# Reshaping a nanobody against enterobactin synthase component D

A tryptophan on a helix is the landmark of this site on enterobactin synthase component D from Bacteroidales. It shares the surface with phenylalanines and isoleucines, several arginines, and a strand bearing acidic side chains. The binder was a 113-residue nanobody (VHH). Nothing was measured in a lab: the structures and the outcomes were all computed.

Target sequence, possibly one domain of the protein: MPLFATYESPRRAIWQITESSEELFAHFADREKQLPALEKIKTEKRRTEWLAVRLLLKELLGEEAVIAYHPNGAPFLPDHPLSISISHTNGYAAVLLQKDKPAGIDIEYRSDRIQKIRERFLSEAENNAIDPAHTSEHLLIYWCAKETLFKLIPEEEIDFREHLHIHPFPYATTGILSISESRSPHKRTYQLRYEVNEEFVVVWEE

Starting nanobody: QVQLVESGGGLVQPGRSLRLSCAASGYTFPFYFNAWYRQAPGKQRELVASILFRMFIYYADSVKGRFTISRDNGKNTVYLQMNSLKPEDTAVYYCNVDDGEYWGQGTQVTVSS

Folding the sequences together gives this model.
Amino acid sequence: MPLFATYESPRRAIWQITESSEELFAHFADREKQLPALEKIKTEKRRTEWLAVRLLLKELLGEEAVIAYHPNGAPFLPDHPLSISISHTNGYAAVLLQKDKPAGIDIEYRSDRIQKIRERFLSEAENNAIDPAHTSEHLLIYWCAKETLFKLIPEEEIDFREHLHIHPFPYATTGILSISESRSPHKRTYQLRYEVNEEFVVVWEE
Amino acid sequence: QVQLVESGGGLVQPGRSLRLSCAASGYTFPFYFNAWYRQAPGKQRELVASILFRMFIYYADSVKGRFTISRDNGKNTVYLQMNSLKPEDTAVYYCNVDDGEYWGQGTQVTVSS
């Protein structure tokens, strides 16, 4: 089954990519409109991700829509009054839509490799808060949370260790975390939701 | 098993450019941390450039403004564009991902008149 899940409040969806690009492409009504962009994508992996994201958007909107990109690479919807966030990882794509505020979602395939780089993105205090019984999972929530916040704030040149601060929380497979930023003039604190399953970690605002 | 293959080195005159590539296989992209190191004869290996996440980029002072690191997640490949090369850039260049213990053979860059 290609569609993994859809959700409300905020509207978001995840696609498990098991199809070929040809199989994904067959789901589009206006295939000729998609061909010019699709033909420029050189690898099968990138084609499936590109198509899956657009099928997710079609599922969430009930119609095929155009995704455009700002110079910094952030996606937007020129024909809809909604903010969009897109994330993909090994075998999965995620899309989140927001009304009247920025959109943020990050999905990451589970891996123990995150443990090797924990000093590069976490402060000493944050590292001390990691649950030793669930080290990789907890670190991935932290990673996803910082990626999500990076998408939500308009600032460039953000140092994840110095500028983004996750407030301590006990490990659980679902929950809410608080994350503060010290880069913008406003120095805001955000609430992010997270879920951990056997395949991935996903974090989003609200 | 993770495998890292560096390529694109060679012998060039000062002021010229080279583009190094590091192809990764055996595990899932994107990696969390991607880096280029270099080691000149008789010197310790030094960090030249890195990407943490998609946005945070570090460059050693000796290469700022001349070198550019980039990543193509679709190809599982990290690049180092080296412009305005100088004799002191002569070294074997290595890539590394997620601070892994595996170091490939590297690719030789020689900048000489």

Numbering runs sequentially along each chain and follows no antibody scheme. In the starting model, the binder's Tyr32 in CDR1 and its Leu52 and Phe53 in CDR2 gathered around that tryptophan, target Trp143. In CDR3, Asp98 and Asp99 formed salt bridges with target Arg113 and Arg120, respectively. Each trial was built on and compared with the best design so far, called the reference.

## 1. Arginine 54 to histidine

In this binder, mutating arginine 54 to histidine boosted predicted binding. The CDR2 arginine had made no steady contact, whereas the histidine brushed target Glu147 and Phe150. Elsewhere, binder Leu52 lost its contact with target Phe121.

A compact, mostly neutral ring may have fitted here more easily than a long cation, though such light contacts explain little. His54 was carried forward.

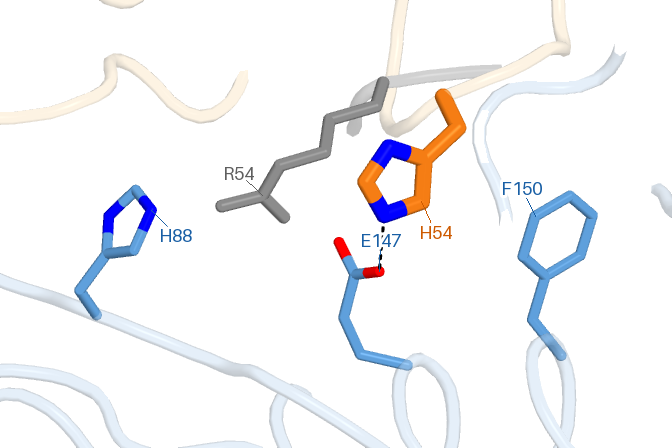
Arginine 54 to histidine, with the old side chain in gray, the new one in orange, and target His88, Glu147 and Phe150 in blue. In every panel, a dashed line is a polar contact in that particular model; the discussion ignores those that don't recur across predictions.

## 2. Phenylalanine 33 to tyrosine

The binder was altered by mutating phenylalanine 33 to tyrosine, and its modelled grip loosened greatly. This CDR1 phenylalanine had rested against target Arg120, but the variant could not be placed on the target with confidence.

Tyrosine adds only a hydroxyl, and the contacts do not explain why that cost so much. The reference kept Phe33.

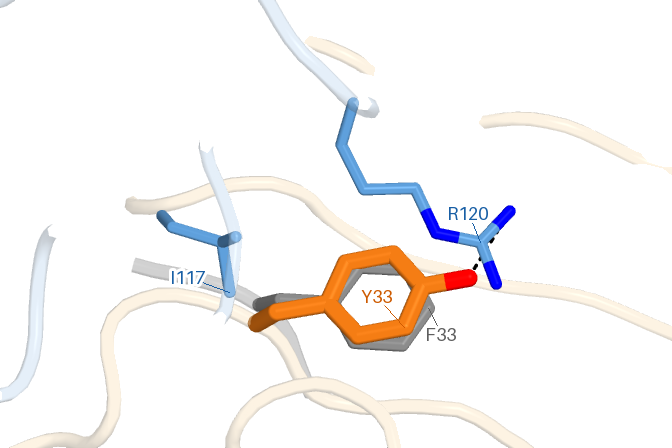
Phenylalanine 33 to tyrosine, beside target Ile117 and Arg120.

## 3. Positions 53, 56 and 97

The prediction placed phenylalanine 53 to tryptophan, phenylalanine 56 to leucine and valine 97 to glycine, made together, below the reference. In CDR2, Phe53 had lain against target Trp143 and Phe56 against target Asp159, while Val97 in CDR3 had no steady partner. The variant had no reliable pose.

The larger ring could have crowded the target tryptophan, or the glycine could have loosened CDR3, but the effects cannot be separated. All three mutations were dropped.

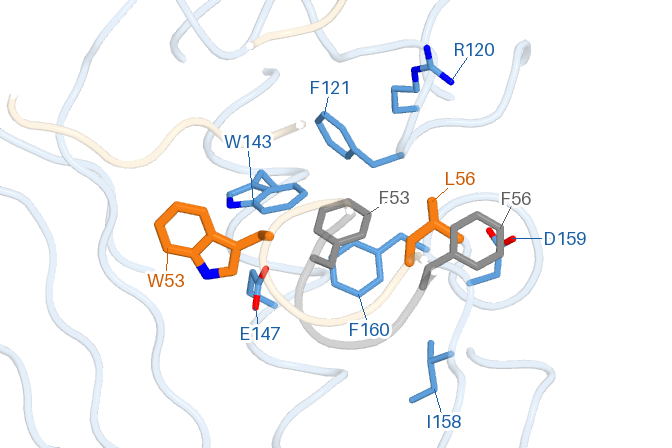
Phenylalanine 53 to tryptophan and phenylalanine 56 to leucine, with target residues including Trp143, Asp159 and Phe160.

## 4. Positions 53, 54 and 99

Applied to the reference, phenylalanine 53 to tryptophan, histidine 54 to methionine and aspartate 99 to phenylalanine strongly disfavored predicted binding. No dependable arrangement of the complex emerged.

Besides altering the ring against target Trp143 and the light contact with target Glu147 and Phe150, the set removed the carboxylate that had paired with target Arg120. Losing that salt bridge is a plausible cause, though it was never tested alone. The reference stood.

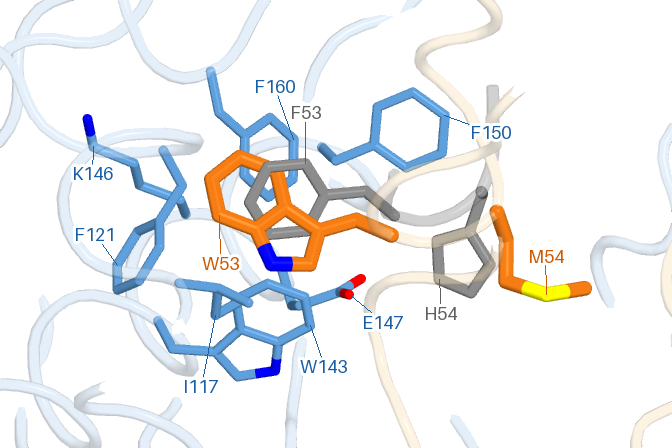
Phenylalanine 53 to tryptophan and histidine 54 to methionine, laid onto the earlier design's pose near target Trp143, Glu147 and Phe150.

## 5. Positions 32, 54 and 56

Once tyrosine 32 to glutamine, histidine 54 to leucine and phenylalanine 56 to leucine were made, the computed interaction was severely undermined. Binder Tyr32 had spanned target Arg113, Ile114, Ile117, Leu140 and Trp143, a largely hydrophobic patch.

A polar, flexible glutamine would probably cover that patch poorly. However, the variant's placement was uncertain, and the two CDR2 mutations may have contributed. None was kept.

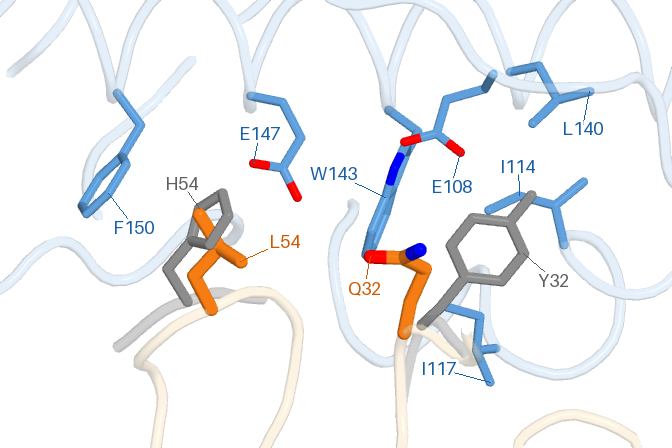
Tyrosine 32 to glutamine and histidine 54 to leucine, overlaid on the earlier pose near target Ile114, Ile117, Trp143 and Phe150.

## 6. Positions 33, 53 and 56

In this binder, combining phenylalanine 33 to tyrosine, phenylalanine 53 to lysine and phenylalanine 56 to alanine boosted predicted binding. Binder Tyr33 kept the contact with target Arg120, added a hydrogen bond to it, and reached target Ile117. Binder Lys53 still lay against target Trp143 and also formed a salt bridge with target Glu108. Binder Ala56 gave up the contact with target Asp159, while binder Phe29 gained one with target Tyr109.

Lysine seems suited to this spot because its hydrocarbon stem can follow a ring while its amine reaches an acid, although no variant isolated it. Tyr33 alone had been very costly in trial 2, so its effect apparently depended on the accompanying mutations. All three entered the reference.

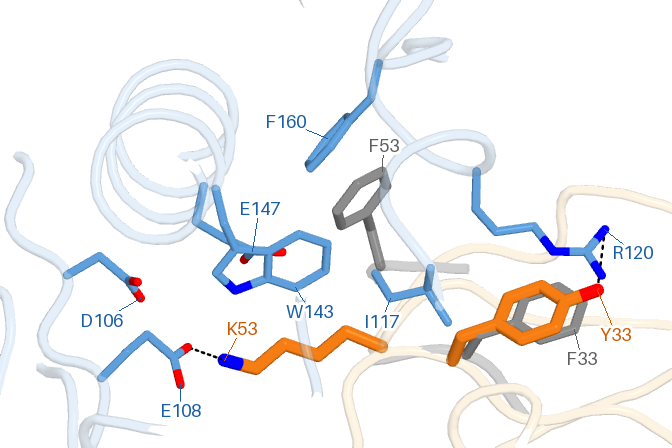
Phenylalanine 53 to lysine and phenylalanine 33 to tyrosine, with target residues including Glu108, Ile117, Arg120 and Trp143.

## 7. Tyrosine 32 to leucine

Mutating tyrosine 32 to leucine left the binder with a much looser predicted grip. The tyrosine had still covered target Arg113, Ile114, Ile117, Leu140 and Trp143, and the leucine variant settled into no trustworthy pose.

Leucine is hydrophobic but shorter, so in this background it may have left the patch underfilled. The reference kept Tyr32.

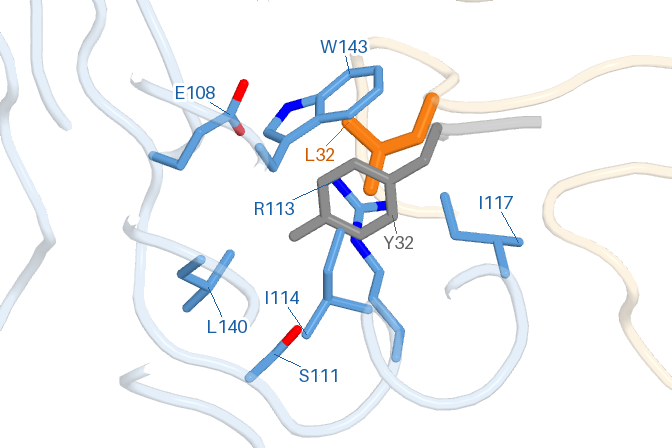
Tyrosine 32 to leucine, among target residues including Arg113, Ile114, Ile117, Leu140 and Trp143.

## 8. Positions 29, 32 and 52

Computation placed the combination of phenylalanine 29 to glycine, tyrosine 32 to leucine and leucine 52 to phenylalanine above the reference. Binder Leu32 retained the tyrosine's partners except target Leu140. Binder Phe52 met the same target residues as the leucine before it: Arg120, Phe121, Trp143 and Phe160.

Where binder Phe29 had pressed on target Tyr109 and Arg113, glycine only grazed them and target Asn90, but the backbone of neighboring binder Thr28 gained hydrogen bonds to both Tyr109 and Arg113. Binder Lys53 and His54 lost their packing against target Trp143 and Phe150, respectively.

The leucine that had been so costly alone was therefore acceptable in company. Perhaps glycine let CDR1 settle differently, or Phe52 filled the aromatic cluster more fully. All three mutations were carried forward.

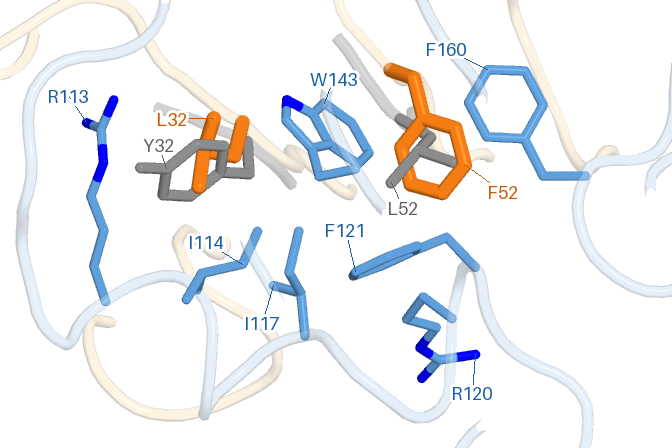
Tyrosine 32 to leucine and leucine 52 to phenylalanine, with target residues including Ile117, Phe121, Trp143 and Phe160.

## 9. Phenylalanine 52 to tryptophan

Applied to the reference, phenylalanine 52 to tryptophan heavily disfavored modelled binding. The new ring still met target Arg120, Phe121 and Trp143, but exchanged target Phe160 for Ile117.

That shift suggests the larger indole could not sit where the phenyl ring had, so shape seemed to matter beyond aromatic character. Phe52 stayed.

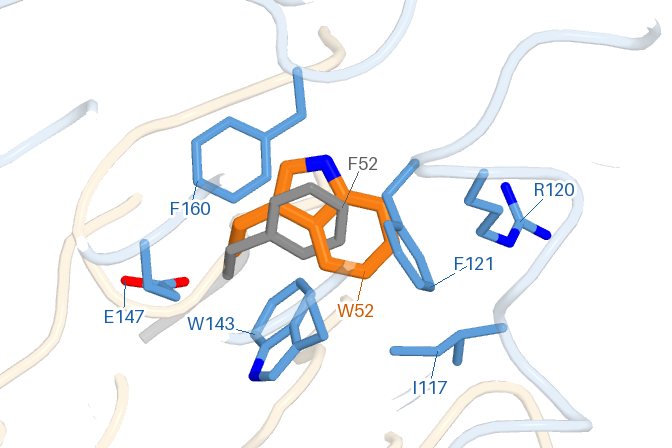
Phenylalanine 52 to tryptophan, with target residues including Ile117, Phe121, Trp143 and Phe160.

## 10. Positions 28, 31 and 33

With threonine 28 to valine, phenylalanine 31 to glutamate and tyrosine 33 to lysine in place, the predicted interaction was greatly undermined. Among these CDR1 residues, Thr28 had bonded through its backbone to target Tyr109 and Arg113, Phe31 had no steady contact, and Tyr33 had engaged target Ile117 and Arg120.

The variant could not be positioned reliably, so this trial alone did not show which mutation mattered. The set was discarded.

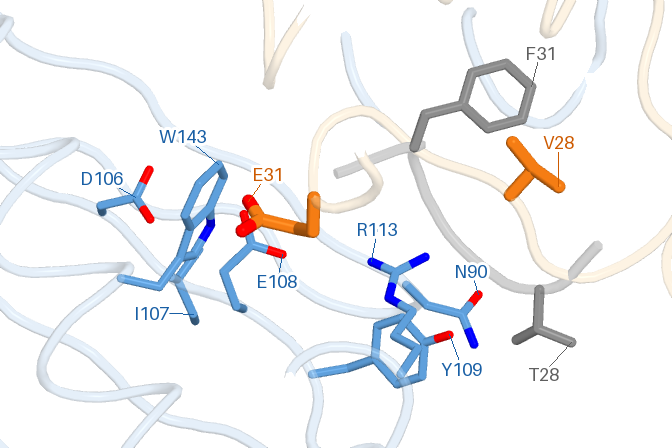
Phenylalanine 31 to glutamate and threonine 28 to valine, laid onto the earlier pose near target Glu108, Tyr109 and Arg113.

## 11. Tyrosine 33 to lysine

In this binder, tyrosine 33 to lysine by itself sharply reduced predicted binding and left no convincing pose. It removed the ring that had lain against target Ile117 and Arg120, and probably brought a positive charge beside that arginine.

This mutation was enough to account for a drop like that in trial 10, although it did not prove the other two harmless. Tyr33 was retained.

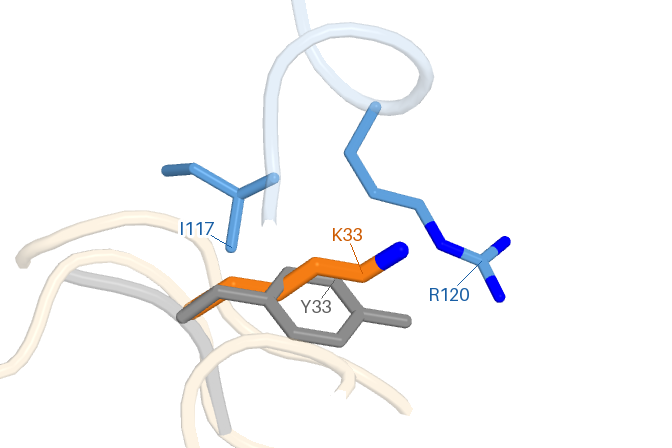
Tyrosine 33 to lysine, overlaid on the earlier pose beside target Ile117 and Arg120.

## 12. Methionine 55 to glycine

The binder was altered by mutating methionine 55 to glycine, which tightened its predicted grip. The CDR2 methionine had leaned on target Phe150, Ile158 and Phe160, whereas glycine only skimmed Phe150.

The gains appeared elsewhere. Binder Lys53 formed hydrogen bonds with target Ser87 and the backbone of target His88, and binder Leu32 reached target Glu108. Meanwhile, binder Tyr27 lost a hydrogen bond to target Arg113, and binder Thr28 let go of target Tyr109. Less bulk or more backbone freedom may have allowed CDR2 to seat its lysine better. Gly55 joined the reference.

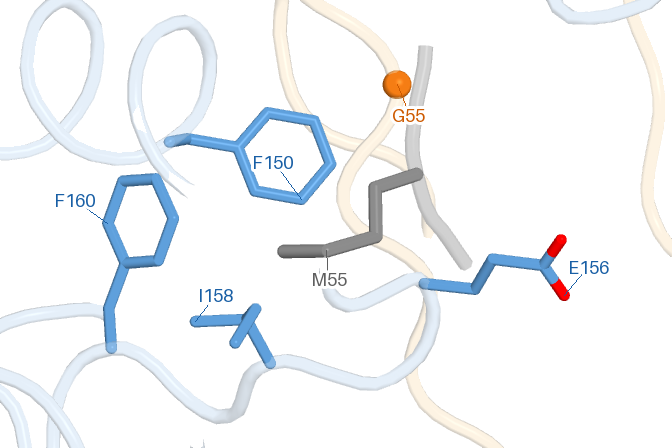
Methionine 55 to glycine, near target Phe150, Glu156, Ile158 and Phe160.

## 13. Positions 31, 55 and 98

The prediction put phenylalanine 31 to valine, glycine 55 to aspartate and aspartate 98 to glutamate, taken together, about level with the reference. Binder Val31 lost a faint contact with target Arg113, and binder Asp55 skimmed target Phe150 as glycine had. Binder Glu98 preserved the salt bridge with Arg113 and also lay along it.

Binder His54 gained a hydrogen bond to target Glu147, and binder Lys64 a salt bridge with target Glu157. Against that, binder Leu32 parted from target Ile114, and binder Asn76 lost its hydrogen bond to target Arg46. Gains and losses may have cancelled, and the reference was unchanged.

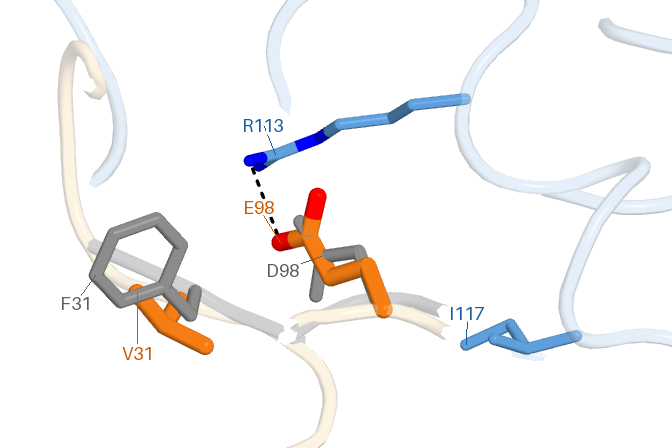
Aspartate 98 to glutamate and phenylalanine 31 to valine, with target Arg113 and Ile117.

## 14. Leucine 32 to phenylalanine

Applied to the reference, leucine 32 to phenylalanine disfavored computed binding. The ring kept all of leucine's partners and added target Leu140. Binder Pro30 also met target Asn90, and binder Ile57 made backbone hydrogen bonds with target Glu156 and Ile158.

However, binder Phe52 came away from target Phe121, and binder Lys53 lost its hydrogen bond to target Ser87. The ring may have shifted CDR2 out of contacts worth more than the new ones. Leu32 stayed.

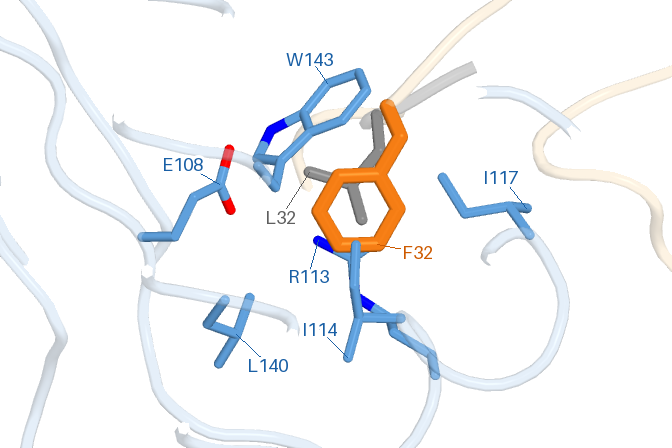
Leucine 32 to phenylalanine, with target residues including Ile114, Ile117, Leu140 and Trp143.

## 15. Positions 52, 54 and 55

Once phenylalanine 52 to tyrosine, histidine 54 to asparagine and glycine 55 to phenylalanine were made, the modelled interaction was badly undermined, with no reliable pose. In the reference, binder His54 had by now become well embedded, lying against target Ser87, Glu147 and Lys151 and hydrogen bonding with target Asp106 and Lys151.

Asparagine may not have reproduced that network. Equally, Tyr52 could have buried a hydroxyl among the target's rings, or Phe55 could have crowded the binder loop. None was adopted.

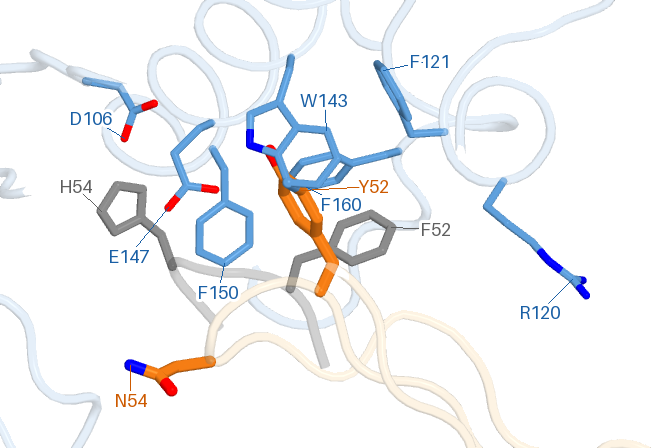
Phenylalanine 52 to tyrosine and histidine 54 to asparagine, with target residues including Asp106, Phe121, Trp143 and Glu147.

## What the predictions favor

The best design was the one from trial 12, whose predicted binding was far better than that of the starting nanobody. It carried Gly29, Leu32, Tyr33, Phe52, Lys53, His54, Gly55 and Ala56, and its interface was modelled with confidence.

Final sequence: QVQLVESGGGLVQPGRSLRLSCAASGYTGPFLYNAWYRQAPGKQRELVASIFKHGAIYYADSVKGRFTISRDNGKNTVYLQMNSLKPEDTAVYYCNVDDGEYWGQGTQVTVSS

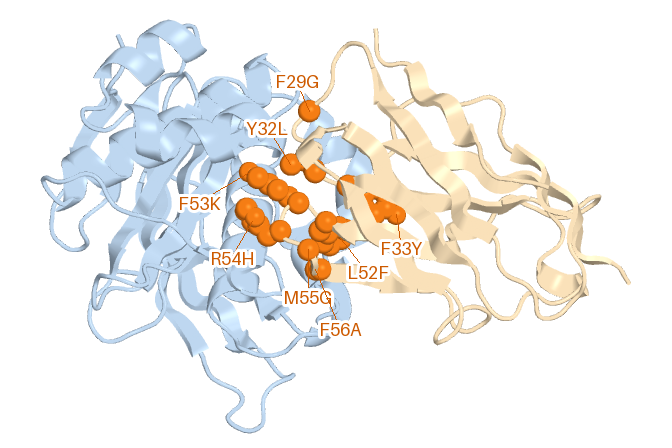
The whole final complex, with the target in pale blue, the binder in pale orange, and side chains that differ from the start as orange spheres.

The predictions favored a closely fitted hydrophobic center, with binder Leu32 on target Ile114, Ile117 and Trp143, and binder Phe52 among target Phe121, Trp143 and Phe160. Beside it they favored polar side chains reaching the acidic strand: binder Lys53 paired with target Asp106 and Glu108, and binder His54 bonded to target Asp106 and Lys151. Target Arg113 was met by an acid at binder position 98, and target Arg120 by binder Asp99, Tyr33 and framework Tyr37. Small residues at binder positions 29, 55 and 56 accompanied the gains, though only Gly55 was tested alone.

The clearest things to avoid in the binder were lysine at 33, tryptophan at 52 and, in the final background, phenylalanine at 32. The preferences at 32 and 33 depended on context, since Leu32 and Tyr33 each lowered predicted binding sharply when introduced alone, yet both belonged to the best design.